Interviewer: What chemical problem does this site pose?

Designer: The target, an ASCH domain-containing protein from Rhizobiaceae, presents arginines, glutamates and exposed backbone beside an aromatic patch. A binder has to satisfy charged and polar groups while covering greasy ones. Every structure and outcome here is a computed prediction, with no binding measured.

Interviewer: The target's sequence is: MTQEIGLAEQFIPLINAGVKTATVRMGRRRYEIGPAELVTRKTRIPIMIEHVSFRQFSELTEQDAKLDGFAHRDELLQTLQTFYPSIELSSPVTIVRFIRV

The starting minibinder, our first working design, is: NSEESAERAAELALIFFDGDEEALEDFLRAYERGKISSATLDMMAEELGMSREQLDRLMNEMVREVERRRR

Folding the sequences together gives this model.
């Protein structure tokens, strides 16, 4: 079965431009290196997961935000806080790095 | 029309939470408490191809389902 990673359609241009090559999720999530799909309501974009790493929420950097398609670290953090309301500074997060295939 | 609601709920869970039920439940709790901004909900509705009113109905249904499972 192919792994599925959710994607809001608003990020499709950033995927296509090669600007967004990572995504961040709350928790220590299991993703396997290899094929996956970014899934929107309308489409599925095949990707290859190349790296999976873990950090604490407070340890996310400006570079992490840029790879996820945000201009600044604060935008990444605010987005995570919006969708993960219980997130804390020490909460684990998973960073998935991928390329479009 | 509970079958359509279940399908839309699964779509919401996949797109925004990668099917992570714990994360979705935490989000639904925040929604129930009025802590999710209108701008966020409007964006989610747009991404799911539904009106804000349809999203609010779906979210409330999901809150009820979570409550049933806990009992």
């Amino acid at each position: 079965m192919t792994q599925e990673i959710g994607l809001a359609e608003q990020f499709i241009p950033l995927i296509n431009a090669g600007v967004k090559t990572a995504t961040v999720r709350m928790g220590r999530r299991r993703y396997e290196i290899g094929p996956a799909e970014l899934v929107t309501r309308k489409t599925r974009i095949p990707i290859m997961i190349e790296h999976v790493s873990f950090r604490q929420f407070s340890e996310l950097t400006e570079q992490d935000a840029k790879l996820d398609g945000f201009a600044h670290r604060d935008e990444l953090l605010q987005t995570l806080q919006t969708f993960y309301p219980s997130i804390e500074l020490s909460s684990p997060v998973t960073i998935v790095r991928f390329i479009r295939v | 029309n509970s079958e359509e609601s279940a399908e839309r709920a699964a779509e919401l869970a996949l797109i925004f939470f990668d099917g992570d039920e714990e994360a979705l439940e935490d989000f639904l709790r925040a929604y129930e408490r009025g802590k999710i901004s209108s701008a966020t909900l409007d964006m989610m509705a747009e991404e799911l191809g539904m009106s804000r009113e349809q999203l609010d109905r779906l979210m409330n249904e999901m809150v009820r389902e979570v409550e049933r499972r806990r009992r």

What happens to binding if we go with D18→Q, F27→D and E47→K in the binder?

Designer: It is predicted to get much weaker. Binder D18 forms salt bridges with target R25 and R29, F27 rests against target F83, and E47 hydrogen-bonds to the target backbone at E9 and Q10. The variant has no reliable pose, so we keep the starting design.

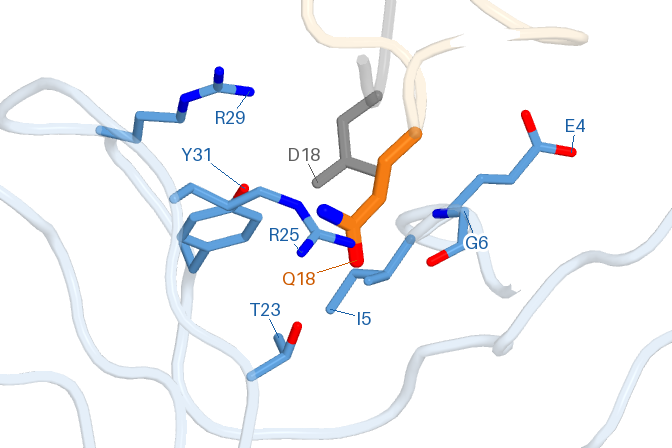
D18→Q overlaid on the earlier pose near target R25 and R29, with the old side chain gray, the new orange and target residues blue. Throughout, dashed lines are the polar contacts of just the one model drawn; the text follows the consensus of the predictions, so the two can differ.

Interviewer: Is the L14→K, D18→W, F27→Q variant a stronger or weaker binder?

Designer: Far weaker in the prediction, with no dependable placement. Binder L14 lies against target E4 and V39. Tryptophan cannot reproduce D18's salt bridges, and glutamine lacks F27's ring, but the effects can't be separated.

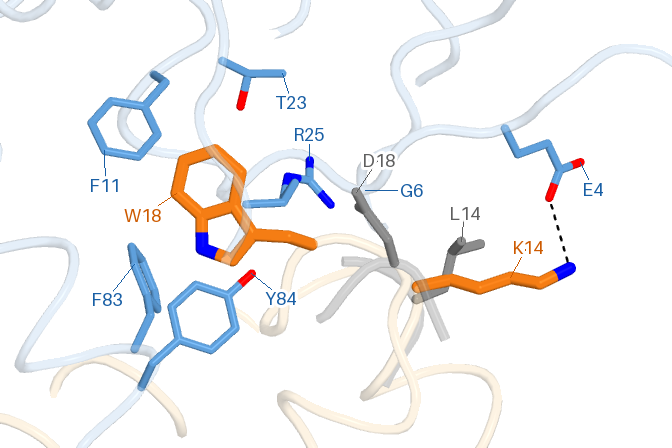
D18→W and L14→K near target E4, G6 and R25.

Interviewer: Would you label F17→W, D18→A and D20→R a gain, a loss or neutral?

Designer: A large predicted loss, leaving the pose uncertain. Binder F17 touches target F83, and both aspartates pair with target R29. Removing them and adding arginine probably makes this loop a poor electrostatic partner.

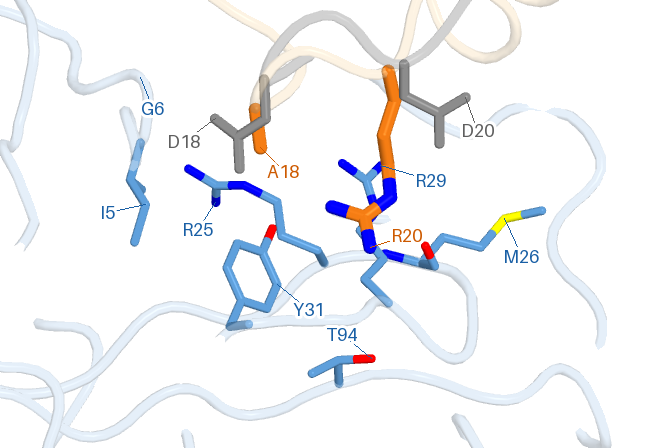
D18→A and D20→R overlaid on the earlier pose near target R25 and R29.

Interviewer: Does the E11→S, D20→A, F27→R variant enhance binding?

Designer: No, it sharply reduces predicted binding, and no trustworthy complex emerges. Binder E11 only grazes target R41, so the likelier causes are losing D20's salt bridge and putting a charge where F27 meets target F83.

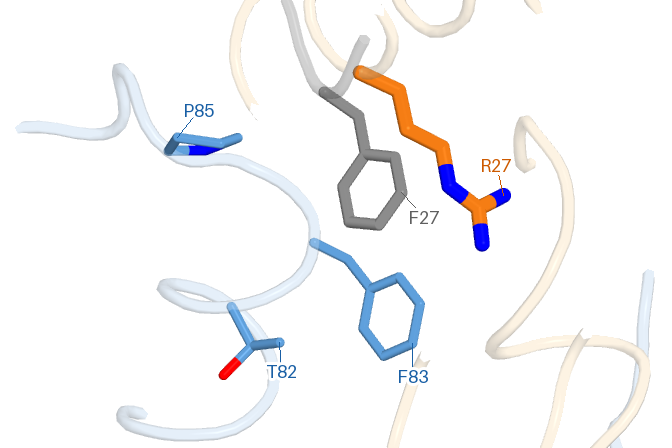
F27→R overlaid on the earlier pose near target T82, F83 and P85.

Interviewer: How do you evaluate L14→M, D20→S and E47→R for affinity?

Designer: Computed affinity decreases greatly. Binder E47 sits near the similarly charged target E9, so arginine looks sensible on paper, yet the pose becomes unreliable. Serine also gives up D20's pairing with target R29, which may matter more.

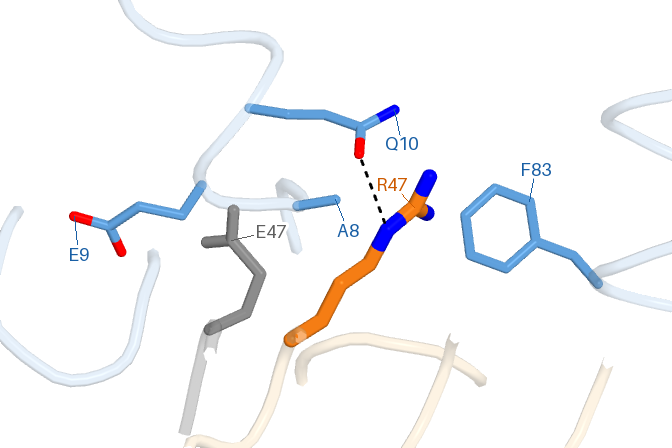
E47→R near target A8, E9 and Q10.

Interviewer: How does the round with D18→E, A30→E and E47→A look?

Designer: Poor; predicted binding deteriorates, and the binder shifts. Its longer E18 keeps the salt bridge to target R25 but loses target R29 and Y31, settling along target G6, L7 and A8. Binder E30 gains hydrogen bonds to target S86, while A47 holds no lasting contact and L14 leaves target E4 and V39. The new contacts apparently don't repay the lost ones, so the starting design stays.

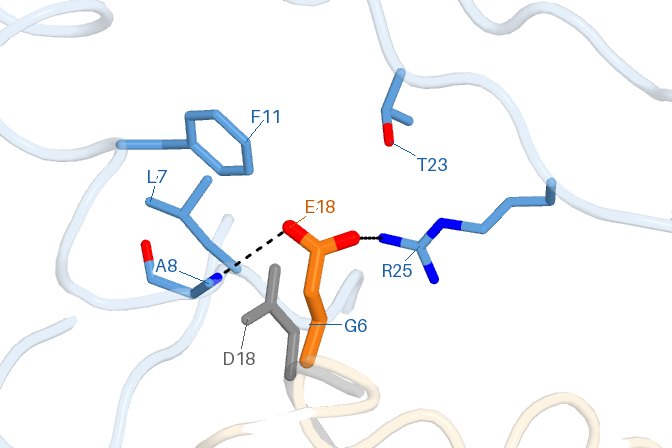
D18→E near target G6, L7, A8 and R25, with the old binder overlaid on the new pose.

Interviewer: What happens with F27→M, A30→M and M44→W?

Designer: Modelled binding gets much weaker, without a settled pose. Binder F27 and M44 both contact target F83, and A30 meets target P85. The replacements are all hydrophobic, which suggests that shape matters here too.

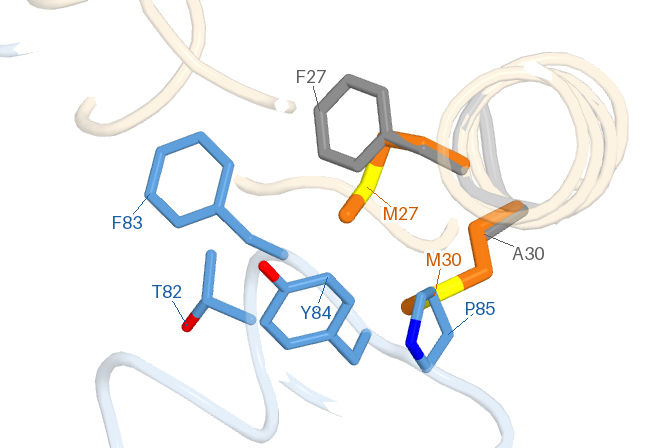
F27→M and A30→M overlaid on the earlier pose near target F83 and P85.

Interviewer: Is L14→K with E46→D and E47→N stronger or weaker?

Designer: Stronger, by prediction, and it becomes the working design. Binder K14 forms a salt bridge with target E4 while still lying against target V39, as L14 does. N47 keeps a hydrogen bond to target E9's backbone without glutamate's repelling charge, though it loses the one to target Q10 and D46 brings another negative charge near E9. No single replacement can take the credit. L14→K also appears in the second round, so its companions evidently matter.

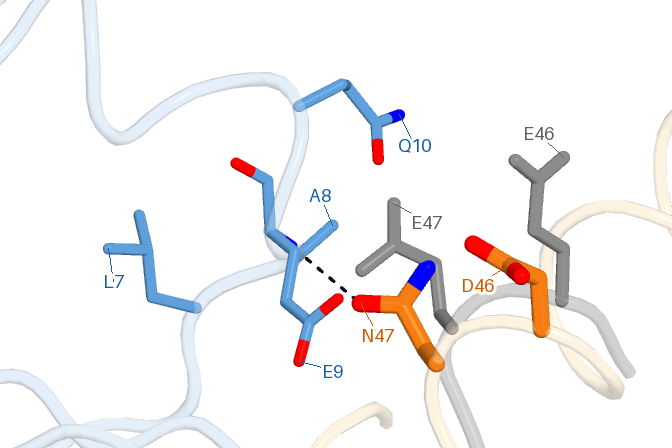
E47→N and E46→D near target A8, E9 and Q10.

Interviewer: Gain, loss or neutral for I15→V, D26→S and G49→A?

Designer: A large computed loss. Binder I15 reaches target T40 and R41, whereas the shorter valine reaches only T40. Serine loses D26's hydrogen bond to target S86. Binder A49 now leans on target R41, but that seems not to compensate.

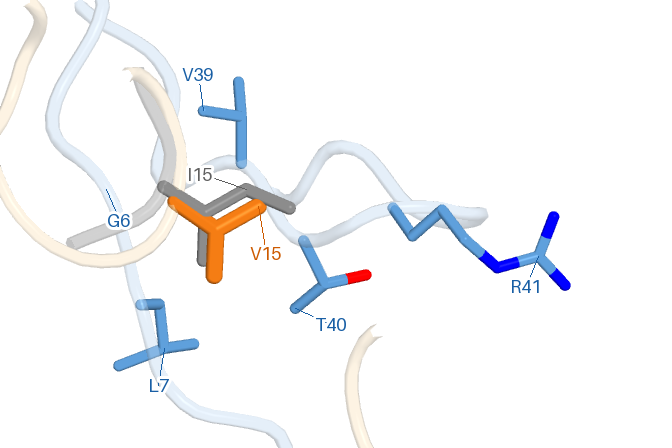
I15→V near target T40 and R41.

Interviewer: Do E11→D, F16→H and D20→R enhance binding?

Designer: No, predicted binding falls steeply and the placement is doubtful. Binder E11 touches target R41, F16 contacts target F83, and D20 pairs with target R29. A more polar ring and a reversed charge could each be responsible.

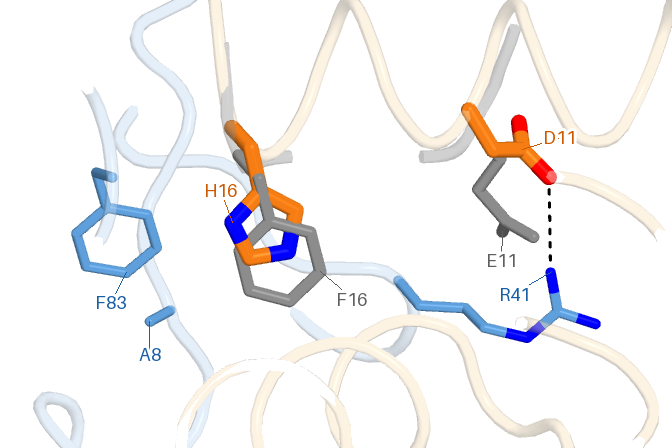
F16→H and E11→D near target F83 and R41.

Interviewer: What is the effect of K14→N, M43→H and G49→F on affinity?

Designer: Expected affinity decreases substantially, with no credible pose. Asparagine cannot keep binder K14's salt bridge to target E4, and histidine puts polarity where M43 meets target F83. Phenylalanine may also crowd the loop where G49 brushes target R41.

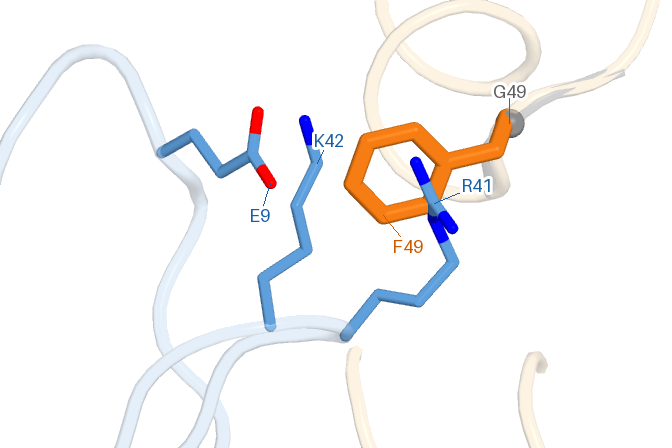
G49→F overlaid on the earlier pose near target E9, R41 and K42.

Interviewer: How do E11→L, S37→D and S51→T look for binding?

Designer: Promising: predicted binding improves, and we carry all three forward. Binder L11 rests on target R41, as E11 does, perhaps suiting the arginine's hydrocarbon stem. D37 only skims target T82, and position 51 has no persistent contact before or after. Elsewhere, binder T40 gains contact with target F83 and N47 a backbone hydrogen bond to R41, although binder R8 comes near that arginine's like charge. The contacts explain the gain only partly.

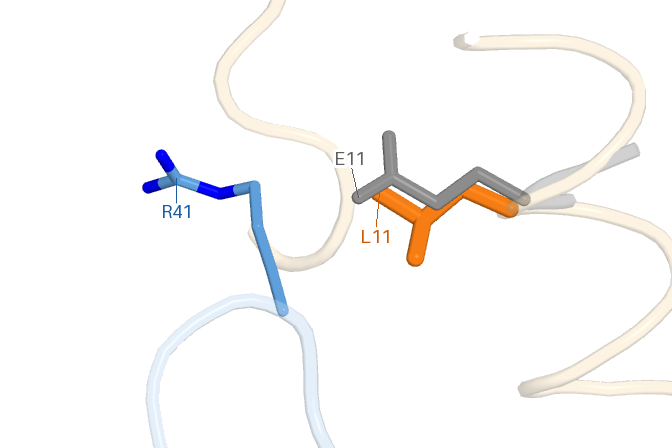
E11→L beside target R41.

Interviewer: What happens if we go with R29→M, D42→N and M50→L in the binder?

Designer: Nothing really; predicted binding is roughly unchanged, and the working design stays. None of these positions holds a lasting target contact with either side chain. Binder D18 gains a hydrogen bond to target Y31, while K14 loses touch with target V39.

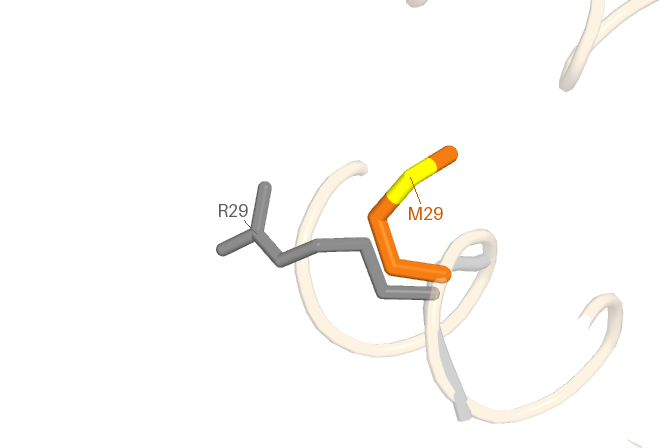
Binder R29→M, with no target residue close enough to draw.

Interviewer: Is the K14→R, D20→L, F27→Y variant stronger or weaker?

Designer: Much weaker, as modelled. Binder R14 keeps the salt bridge to target E4 but lacks lysine's contact with target V39. L20 touches target R29 without aspartate's salt bridge, and Y27 keeps target F83 while trading target T82 for P85. Binder F17 also loses its hold on target R29 and F83, so the disturbance seems to spread to neighbours.

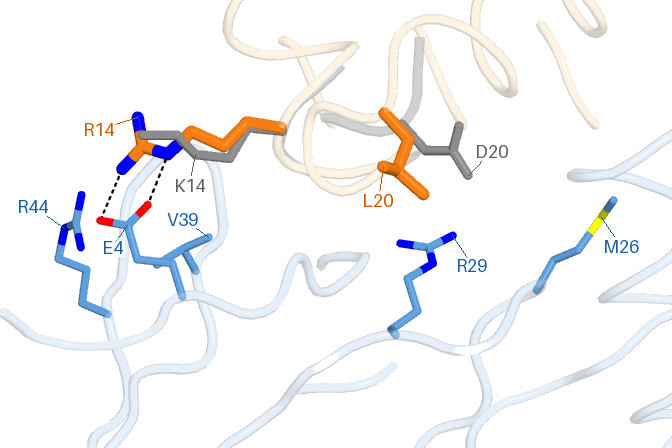
K14→R and D20→L near target E4, R29, V39 and R44.

Interviewer: How would you label A23→K, F27→W and M44→F?

Designer: A heavy predicted loss, with the pose unresolved. Binder A23 lies against target Y84, F27 against target T82 and F83, and M44 against F83 too. Every replacement is bulkier, so overcrowding is plausible.

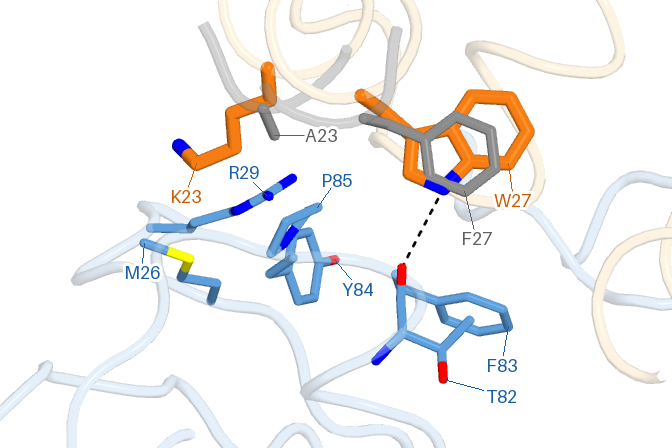
F27→W and A23→K near target T82, F83 and Y84.

Interviewer: Does the I15→Q, F27→N, G49→E variant enhance binding?

Designer: No, it greatly reduces computed binding and yields no convincing pose. Polar amides replace binder I15's packing on target T40 and R41 and F27's on target T82 and F83. Any attraction between binder E49 and target R41 appears insufficient.

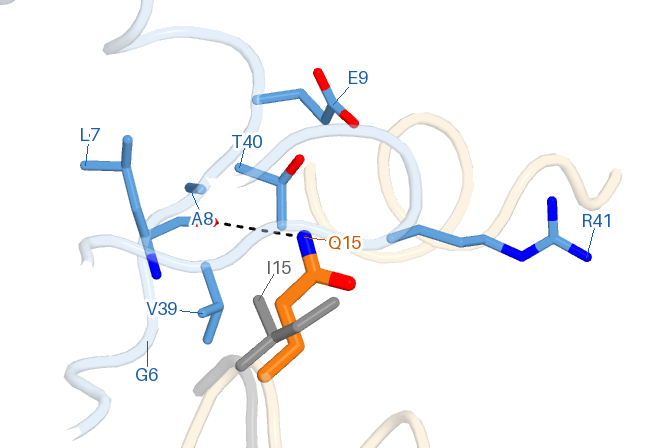
I15→Q near target V39, T40 and R41.

Interviewer: Which design is best overall?

Designer: The one carrying E11→L, L14→K, S37→D, E46→D, E47→N and S51→T. It is predicted to bind better than the start, with a confidently modelled interface. Its sequence is: NSEESAERAALLAKIFFDGDEEALEDFLRAYERGKIDSATLDMMADNLGMTREQLDRLMNEMVREVERRRR

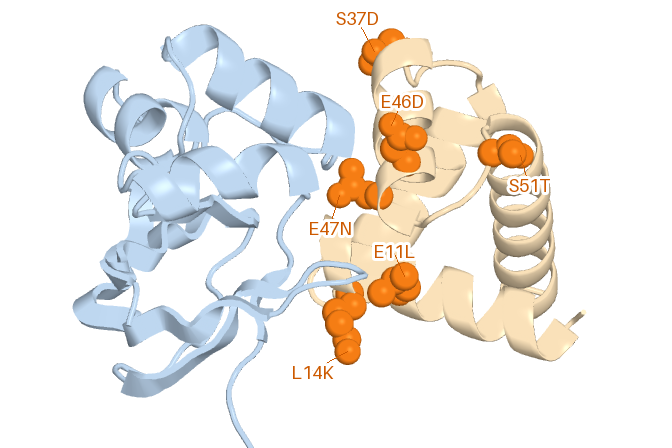
The final complex, with the target pale blue, the binder pale orange and side chains that differ from the start as orange spheres.

Interviewer: So what does this target want from a binder?

Designer: The predictions favor a close-fitting, mostly hydrophobic cluster around target F83, made of binder F16, F17, F27, T40, M43 and M44, with small alanines at 23 and 30 against target Y84 and P85. They favor aspartates at binder 18 and 20, facing target R25 and R29, and at 26, hydrogen-bonding to target S86. Binder L11 and I15 supply aliphatic packing on target R41, K14 a positive charge for target E4, and N47 a neutral amide for target E9's backbone.

Avoid replacing binder F27, D18 or D20, or adding bulk or polarity around target F83, since every such variant fares worse in prediction. Replacements always come in groups, though, so these preferences for individual positions remain inferences.